# Side-chain preferences of an antibody against a DUF2087 domain

The surface covered by this antibody Fv consists of two helical stretches and the loop between them, on a DUF2087 domain-containing protein from Alphaproteobacteria. It mixes charged side chains with the rings of a proline and two tyrosines. All structures and binding effects described here are computed, not measured.

Target sequence: MLGMQDKTIDNALLALRKQIIRAGGKGLNHVEVLLRQRGVDMPRVMPPKRQDAAKRGHMRLLVLEALIDGPKPLTGIAEYVSARRPEIDYSVAYTRCGQCLAKLRNAGRVRREGRMWRNRR

Starting antibody: VH: EVQLVESGGGLVQPKGSLKLSCATSGFTFSKYIMHWVRQAPGKDLEWVARILYSSFDYATYYAASVKDRITISRDDSQSMLYLEMNSLRSEDTAMYYCVRQSLSGNRYMLEFWGQGTTLTVSS VL: EIQMTQTTSSLSASLGDRVTISCRASQDILHHLNWYQQQPDGAVKLLIYYTSNLHSGVPSRFSGSGSGTDYSLTITNLEQEDIATYFCQQRFDYPLTFGGGTKLEIK

Folding the sequences together gives this model.
């Protein structure tokens, strides 16, 4: 029984701290002051990953979608993708599409004929 | 018919503030990326800022020359684009154009330009 | 940022002539180059996008070409309404940047 309520309080404060760090809310300083006063070790909380990881998955779908109506060169695929990702520069879209196509080719999902890329039928 | 009508220009003292407006009509404003472009007297066109639409959280991007002094914003319910400018300098004297980017899969075009509104910063 | 250079600041030509306006980018922009016409009153309209595509309503006497760093706008059979300043603009990366313009006058 010793320390059961204290562990519940500490775990709730740690959970709230994690919420605030990840969601960007108010009160982080107050929660951390309380945890320090209670002698609780505060583990490192990684900030939310940049949207790059989620956008890479969406990027792969857009690249494959660009090839539905026929083969395209990298520039054409990057144009399709950049129109649907207006928050990034064309040069970034071009680079990411090239990287994405290389991975899709290695996985057997697309193939390259000269400068043209195409879906596997 | 697509219309972009800028207003709110005028004479302002250095370090002053001004908010430009662009009233739009003839298209579904909320679906379009919008820009401000300016031209100082006798100088080149200079891109100033752009704002995305709601699907991209209205993300903004600014030219380095105006970053931290200028805010682009929009009101989709009223089909209005804004440019709020603070700490004005003589180099901000220019004609300011409201510009609509193309919609369809061809994002490459600054397709429609307003007639512009003139801001003069007194020296 | 990408610098756009139009070395010719003004041109004079006769009605019916052919002119070519040059534009150079400070790096390869992979055809991401547009041309704009600015009237004497300040009105701006898009002429050509992605190097060579005519925007809707633009007369076929306008054409664009180029690749890499070197691009051009060609106007054939010059007409009076072609009195304007012509700007190139890259849309490869932000900030979007424009050339200094080429003012065309007709004798």
């Amino acid at each position: 029984m010793l320390g059961m309520q204290d562990k519940t309080i500490d775990n709730a404060l740690l959970a709230l701290r994690k919420q605030i760090i990840r969601a960007g809310g108010k009160g982080l300083n107050h929660v951390e002051v309380l945890l320090r006063q209670r002698g609780v070790d505060m583990p490192r909380v990684m900030p939310p990953k940049r949207q790059d990881a989620a956008k890479r998955g969406h990027m792969r779908l857009l690249v494959l979608e660009a090839l539905i109506d026929g083969p395209k060169p990298l520039t054409g695929i990057a144009e399709y993708v950049s129109a649907r990702r207006p928050e990034i520069d064309y040069s970034v879209a071009y680079t990411r599409c090239g990287q994405c196509l290389a991975k899709l080719r290695n996985a057997g999902r697309v193939r390259r004929e000269g400068r043209m890329w195409r879906n596997r039928r | 018919e697509v219309q972009l009508v800028e207003s709110g220009g005028g004479l302002v003292q250095p370090k002053g503030s001004l908010k430009l407006s662009c009233a739009t009509s003839g298209f579904t404003f909320s679906k379009y990326i919008m820009h401000w472009v300016r031209q100082a007297p006798g100088k080149d066109l200079e891109w100033v800022a752009r704002i995305l639409y709601s699907s991209f959280d209205y993300a903004t991007y600014y030219a380095a020359s105006v970053k931290d002094r200028i805010t682009i914003s929009r009101d989709d319910s009223q089909s209005m684009l804004y440019l709020e400018m603070n700490s004005l300098r003589s180099e901000d004297t220019a004609m300011y154009y409201c510009v609509r980017q193309s919609l369809s899969g061809n994002r490459y075009m600054l397709e429609f330009w307003g007639q512009g509104t003139t801001l003069t910063v007194s020296s | 940022e990408i610098q756009m250079t139009q070395t010719t600041s003004s041109l004079s030509a006769s009605l019916g002539d052919r002119v070519t306006i040059s534009c150079r980018a400070s790096q390869d922009i992979l055809h991401h180059l547009n041309w704009y016409q600015q009237q004497p009153d300040g009105a701006v309209k898009l002429l050509i996008y992605y190097t060579s595509n005519l925007h809707s309503g633009v007369p076929s006497r306008f054409s664009g070409s180029g690749s890499g760093t070197d691009y051009s706008l060609t106007i054939t059979n010059l007409e009076q309404e072609d009195i304007a300043t012509y700007f190139c603009q890259q849309r490869f990366d932000y900030p979007l940047t424009f050339g200094g313009g080429t003012k065309l006058e007709i004798k």

Numbering is sequential along each chain. Antibody residues are marked heavy or light, and all others belong to the target. Initially, the heavy chain rests against target Glu79, Ala83, Pro86 and Glu87, while the light chain meets Glu79, Asp89, Tyr90, Ser91 and Tyr94. Each design is built on, and compared with, the best so far, called the working design.

## 1. Heavy Y108S + light S52N

Predicted affinity falls. Heavy Tyr108, in CDR-H3, lies against target Glu79 beforehand, whereas light Ser52, in CDR-L2, has no consistent partner. Losing the ring may cost packing, but the new complex cannot be placed reliably. The starting antibody remains the working design.

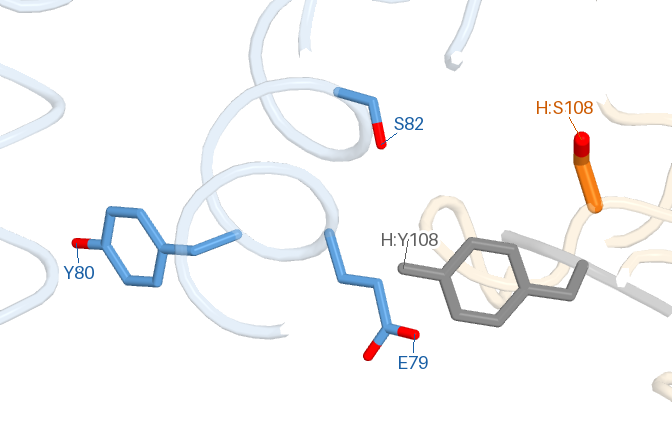
Heavy Y108S beside target Glu79, Tyr80 and Ser82, with the old side chain gray, the new one orange and target residues blue. Dashes in these pictures mark polar contacts in a single prediction; the text follows the consensus of the predictions, so the two can differ.

## 2. Light H32N + light Y94R

The modelled interface improves. In CDR-L3, light Tyr94 hydrogen-bonds to target Asp89 through its backbone; arginine instead lies against that aspartate and forms a salt bridge. Light Asn32, in CDR-L1, preserves the contact with Tyr90, which light Leu30 also reaches as the antibody shifts. Charge pairing is a plausible contributor, though neither replacement is isolated. Both are carried forward.

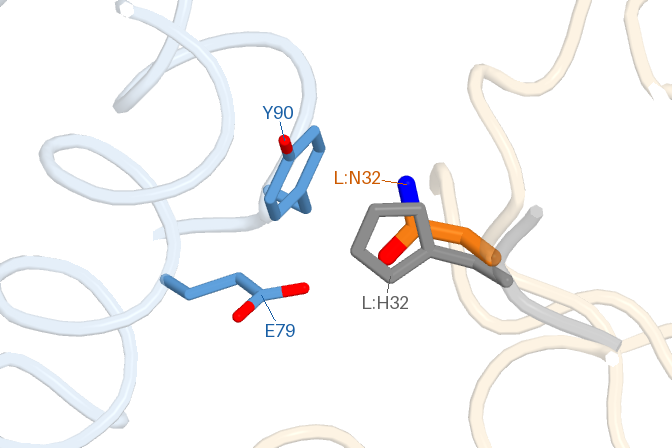
Light H32N with target Glu79 and Tyr90.

## 3. Heavy R107Y + heavy Y108F + light N32G

Predicted binding is much weaker. In the working design, heavy Arg107 forms a salt bridge with Glu79, heavy Tyr108 hydrogen-bonds to Asp89, and light Asn32 touches Tyr90. The replacements remove a charge, a hydroxyl and a side chain, respectively. Any of these losses could matter, and no dependable arrangement emerges to distinguish them.

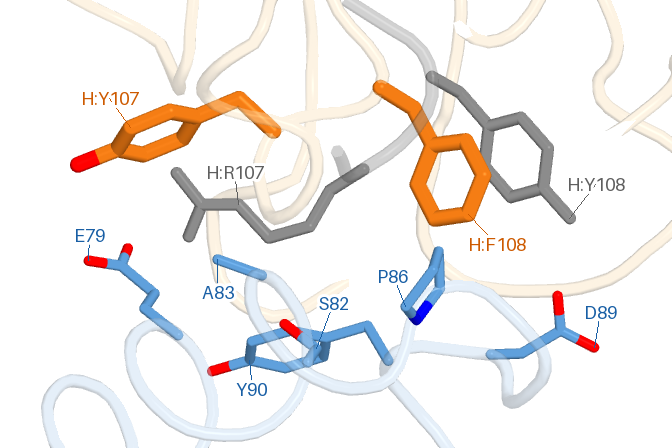
Heavy R107Y + heavy Y108F, overlaid on the earlier complex, with target Glu79, Ser82, Ala83, Pro86, Asp89 and Tyr90.

## 4. Light R91S + light D93K

Predicted affinity rises. Light Asp93 hydrogen-bonds to target Ser91 but holds a negative charge near Asp89. With the antibody repositioned, lysine gives up that bond and rests against Asp89, so relief of repulsion may contribute. Light position 91 only grazes the target as either arginine or serine. Both replacements join the working design.

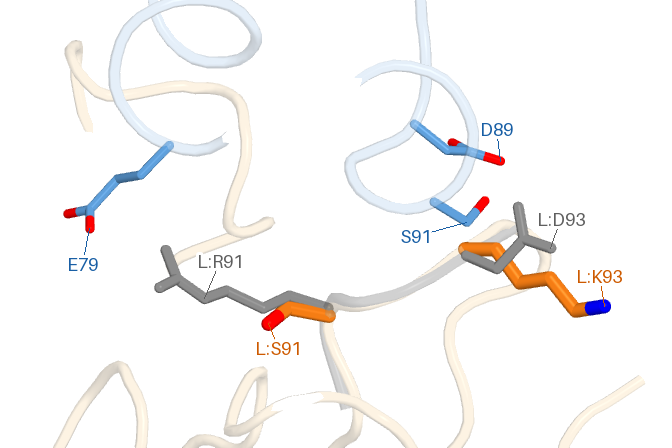
Light R91S + light D93K with target Glu79, Asp89 and Ser91.

## 5. Heavy N106G + heavy Y108L

This pair is predicted to strengthen binding and is kept. Heavy Asn106 brushes Ala83, and glycine brushes both Ala83 and Glu79. Heavy Leu108 loses the tyrosine's hydrogen bond to Asp89 without finding a lasting partner, while light Lys93 moves from Asp89 to target Ser91. These contacts do not explain the gain, although glycine may let CDR-H3 bend more comfortably.

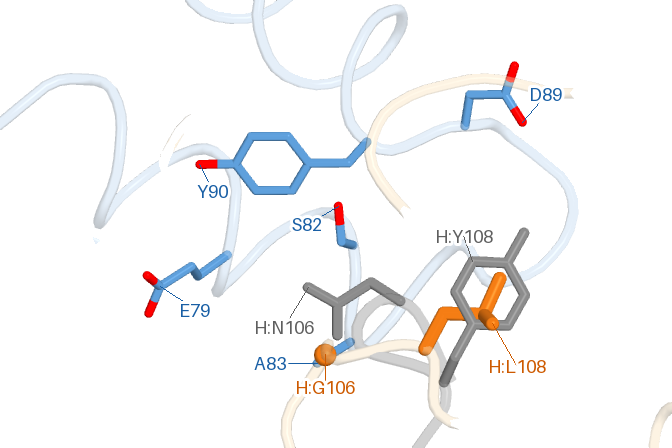
Heavy N106G + heavy Y108L with target Glu79, Ser82, Ala83, Asp89 and Tyr90.

## 6. Light N32H

Predicted affinity increases, and the original histidine returns to the working design. Both side chains contact Tyr90, but an imidazole ring probably fits against the aromatic surface better than a small amide. Because this replacement comes alone, it suggests that design 2 advances despite its asparagine, although the surrounding residues differ.

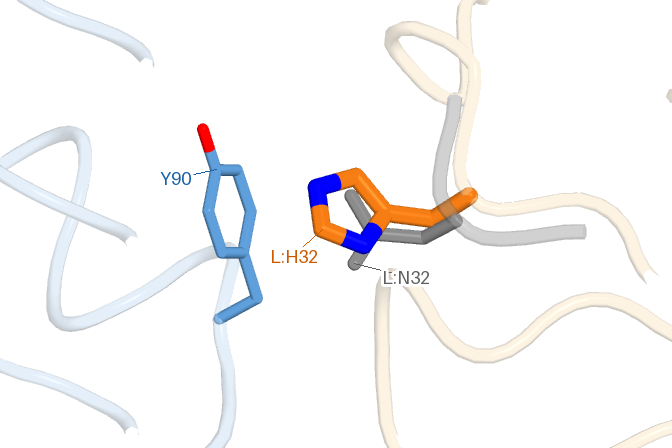
Light N32H with target Tyr90.

## 7. Heavy R50S + light R94D

The modelled interface deteriorates sharply. Both arginines hold the target loop beforehand: heavy Arg50, in CDR-H2, bonds to the Pro86 backbone, while light Arg94 bonds to the Glu87 backbone and pairs with Asp89. Serine probably lacks the reach, and aspartate would face a like charge. The resulting binding geometry is uncertain, and neither replacement is kept.

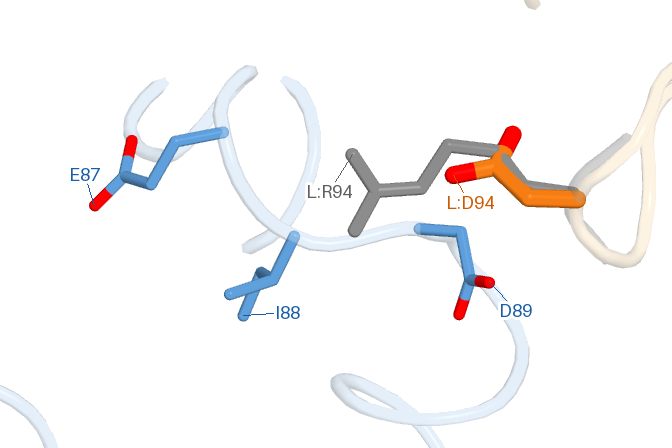
Light R94D, overlaid on the earlier complex, with target Glu87, Ile88 and Asp89.

## 8. Heavy L52N

Predicted binding is weaker. Heavy Leu52 sits against Pro86 and Glu87, whereas asparagine makes no persistent contact. The antibody shifts and heavy Ile33 also leaves Pro86; a new hydrogen bond from light Tyr50 to Glu79 does not compensate. The proline ring appears to prefer a nonpolar neighbour, and leucine stays.

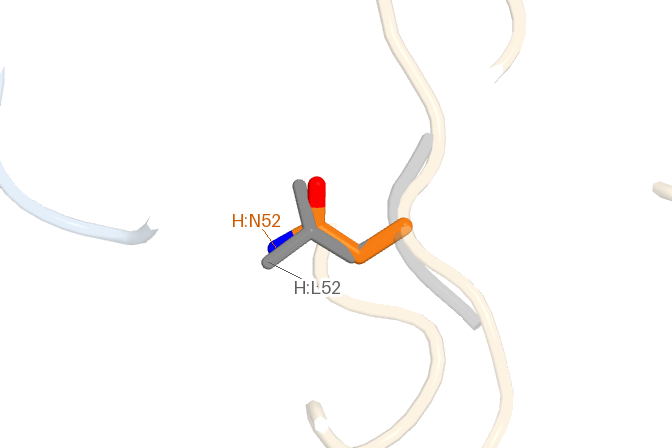
Heavy L52N, with the earlier antibody overlaid on the new complex and no target residue near enough to draw.

## 9. Heavy G106N + light K93E

Predicted affinity decreases. Heavy Gly106 skims Glu79, Ser82, Ala83 and Tyr90, while asparagine engages nothing consistently. Light Glu93 retains the lysine's contact with target Ser91, adds a hydrogen bond to it and touches Asp89; light Phe92 gains a backbone bond to Tyr90. Repulsion from Asp89, loss of glycine or both may outweigh these additions.

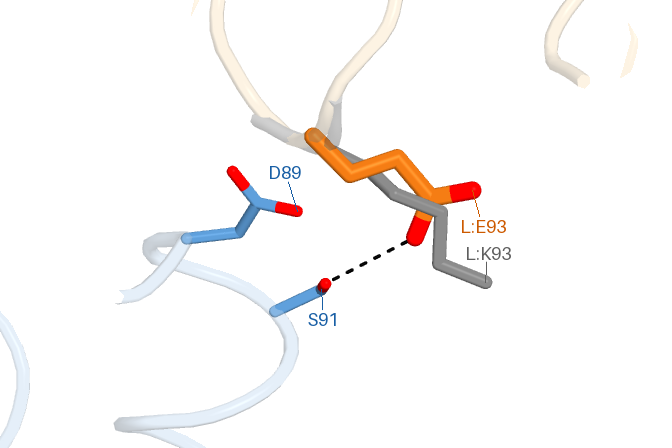
Light K93E with target Asp89 and Ser91, the earlier antibody overlaid on the new complex.

## 10. Heavy G106D + light L30F

Predicted affinity falls steeply. Light Phe30 keeps the leucine's contact with target Tyr94 and extends to Thr75, and light Phe92 again bonds to the Tyr90 backbone. Heavy Asp106 only grazes Ala83. The contacts hardly account for so large a decline, though an acid near Glu79 or extra bulk in either loop could be costly.

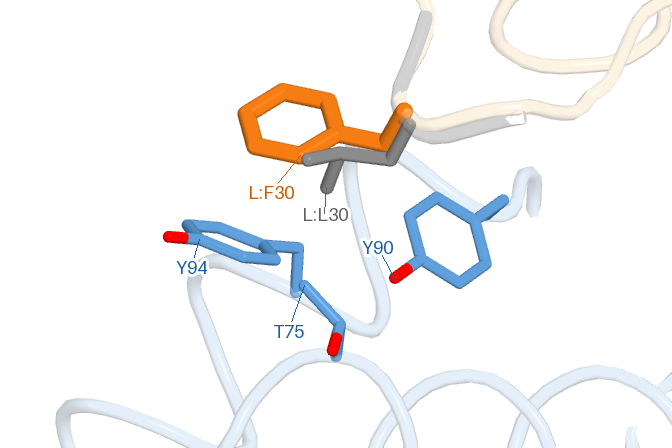
Light L30F with target Thr75, Tyr90 and Tyr94, the earlier antibody overlaid on the new complex.

## 11. Heavy F56R + heavy S104N + light R94Y

Predicted binding is stronger. Heavy Phe56 simply lies against Pro86 and Glu87. Arginine keeps the proline contact, forms a salt bridge with Glu87 and bonds to the Arg84 backbone, despite approaching positively charged Arg85. Light Tyr94 gives up the Asp89 salt bridge and the Glu87 bond but retains its backbone bond to Asp89. Heavy position 104 has no regular partner before or after.

Elsewhere, light Tyr50 gains a bond to Glu79 and light Lys93 reaches Asp89, while heavy Ile33 and heavy Arg50 lose Pro86. The new arginine's combination of nonpolar stem and charged tip may suit this loop, but its contribution is not isolated. All three replacements are carried forward.

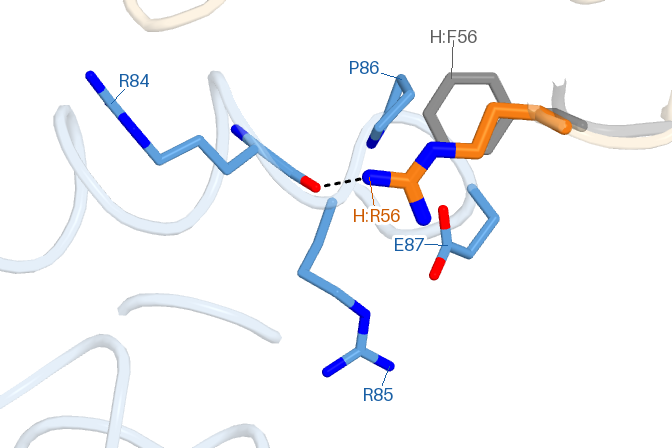
Heavy F56R with target Arg84, Arg85, Pro86 and Glu87.

## 12. Heavy L52K + heavy G106T

These replacements are predicted to weaken binding greatly. Lysine brings a charge where heavy Leu52 covers Pro86 and Glu87, and threonine adds a branched side chain where heavy Gly106 passes close to the helix. Either might disturb the fit, but the modelled placement is too uncertain to tell.

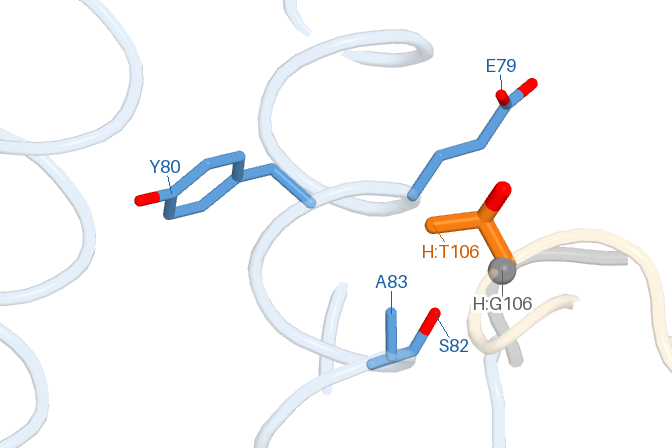
Heavy G106T, overlaid on the earlier complex, with target Glu79, Tyr80, Ser82 and Ala83.

## 13. Heavy G106N + light H32F

The modelled interface deteriorates markedly. Light Phe32 still meets Tyr90, and heavy Asn106 now presses against Ser82. However, the antibody shifts, losing the packing of heavy Arg107 against Glu79 and light Leu30 against target Tyr94. New contacts form outside the site, from heavy Lys19 to Glu32 and heavy Tyr58 to Ala23 and Gly24, suggesting that the former orientation accommodates this pair poorly.

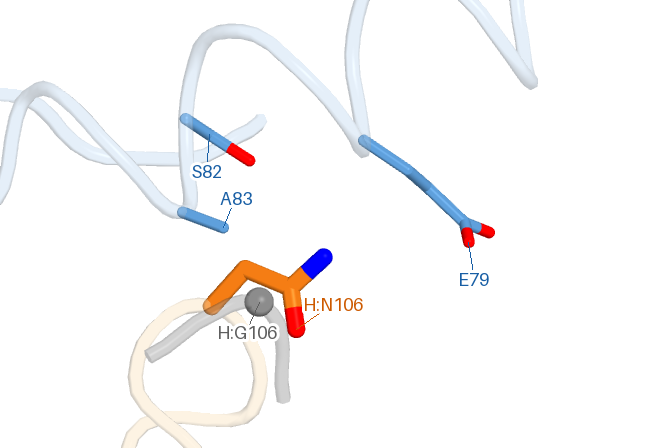
Heavy G106N with target Glu79, Ser82 and Ala83, the earlier antibody overlaid on the new complex.

## 14. Heavy L52F + heavy G105L

Predicted affinity decreases. Heavy Phe52 retains the contacts with Pro86 and Glu87, and heavy Leu105 lies against Ala83 and Pro86, where glycine only brushes Ser82 and Ala83. The antibody moves, losing hydrogen bonds from heavy Arg50 to the Glu87 backbone and light Tyr50 to Glu79. The added bulk may gain packing at the expense of these bonds.

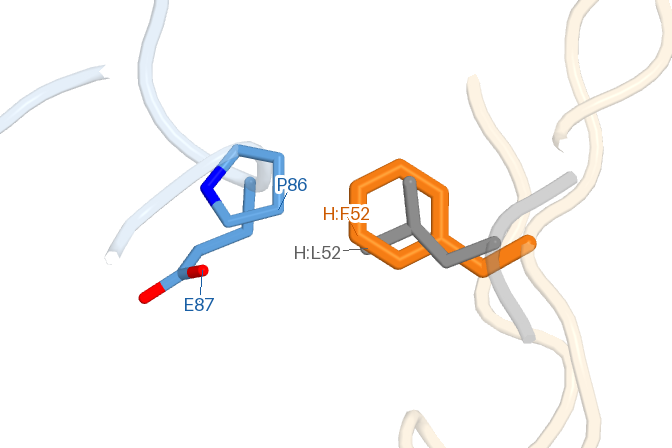
Heavy L52F with target Pro86 and Glu87.

## 15. Heavy G105N + light H32Y

Predicted binding is far weaker. Both replacements enlarge residues close to the target: heavy Gly105 beside Ser82 and Ala83, and light His32 against Tyr90. Crowding is possible, but without a trustworthy structure the cause remains open. The working design is unchanged.

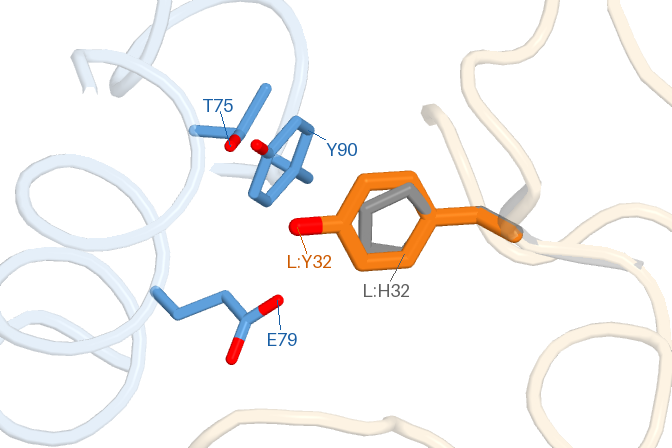
Light H32Y, overlaid on the earlier complex, with target Thr75, Glu79 and Tyr90.

## 16. Heavy R50K

Predicted affinity is essentially unchanged. Heavy Arg50 hydrogen-bonds to the Glu87 backbone; after a shift, lysine bonds to that of Pro86, and heavy Tyr61 meets Glu87. Either long, positive donor seems adequate here. The working design keeps arginine.

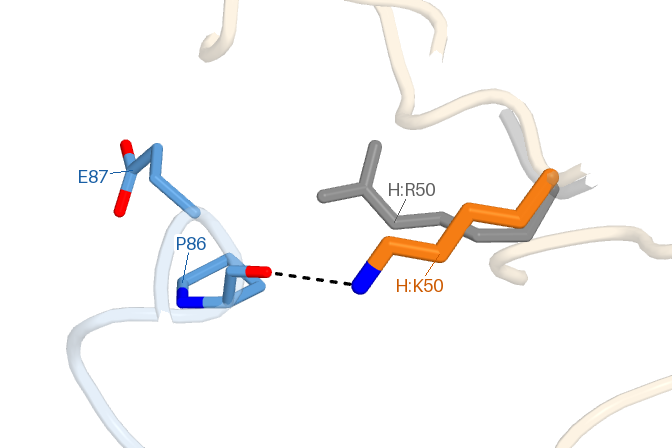
Heavy R50K with target Pro86 and Glu87.

## What the predictions favor

The best design overall is design 11, with a confidently modelled interface and far stronger predicted binding than the starting antibody. Its net replacements are heavy F56R + S104N + N106G + Y108L and light R91S + D93K.

Final antibody: VH: EVQLVESGGGLVQPKGSLKLSCATSGFTFSKYIMHWVRQAPGKDLEWVARILYSSRDYATYYAASVKDRITISRDDSQSMLYLEMNSLRSEDTAMYYCVRQSLNGGRLMLEFWGQGTTLTVSS VL: EIQMTQTTSSLSASLGDRVTISCRASQDILHHLNWYQQQPDGAVKLLIYYTSNLHSGVPSRFSGSGSGTDYSLTITNLEQEDIATYFCQQSFKYPLTFGGGTKLEIK

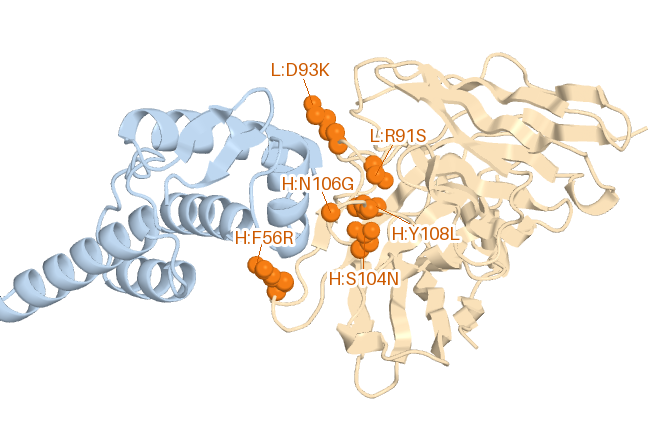
The whole final complex, with the target pale blue, the antibody pale orange and side chains that differ from the start as orange spheres.

The predictions favor positive charges and hydrogen-bond donors facing the target's acids: heavy Arg56 at Glu87, heavy Arg107 and light Tyr50 at Glu79, and light Lys93 at Asp89. Heavy position 50 accepts arginine or lysine for bonding to the loop backbone. Light position 94 bonds to Asp89 through its own backbone as either tyrosine or arginine.

Around the target's rings, they favor moderately sized packing residues. Single replacements support heavy Leu52 at Pro86 and light His32 at Tyr90, each over asparagine. Light Leu30 covers target Tyr94, and light Phe92, never varied, covers target Tyr90 and Ser91.

The remaining cautions rest on combined replacements and are less certain. The predictions favor keeping glycine at heavy positions 105 and 106, avoiding acids at light positions 93 and 94, and avoiding bulkier aromatic side chains at heavy position 52 and light positions 30 and 32, even where these preserve or add contacts.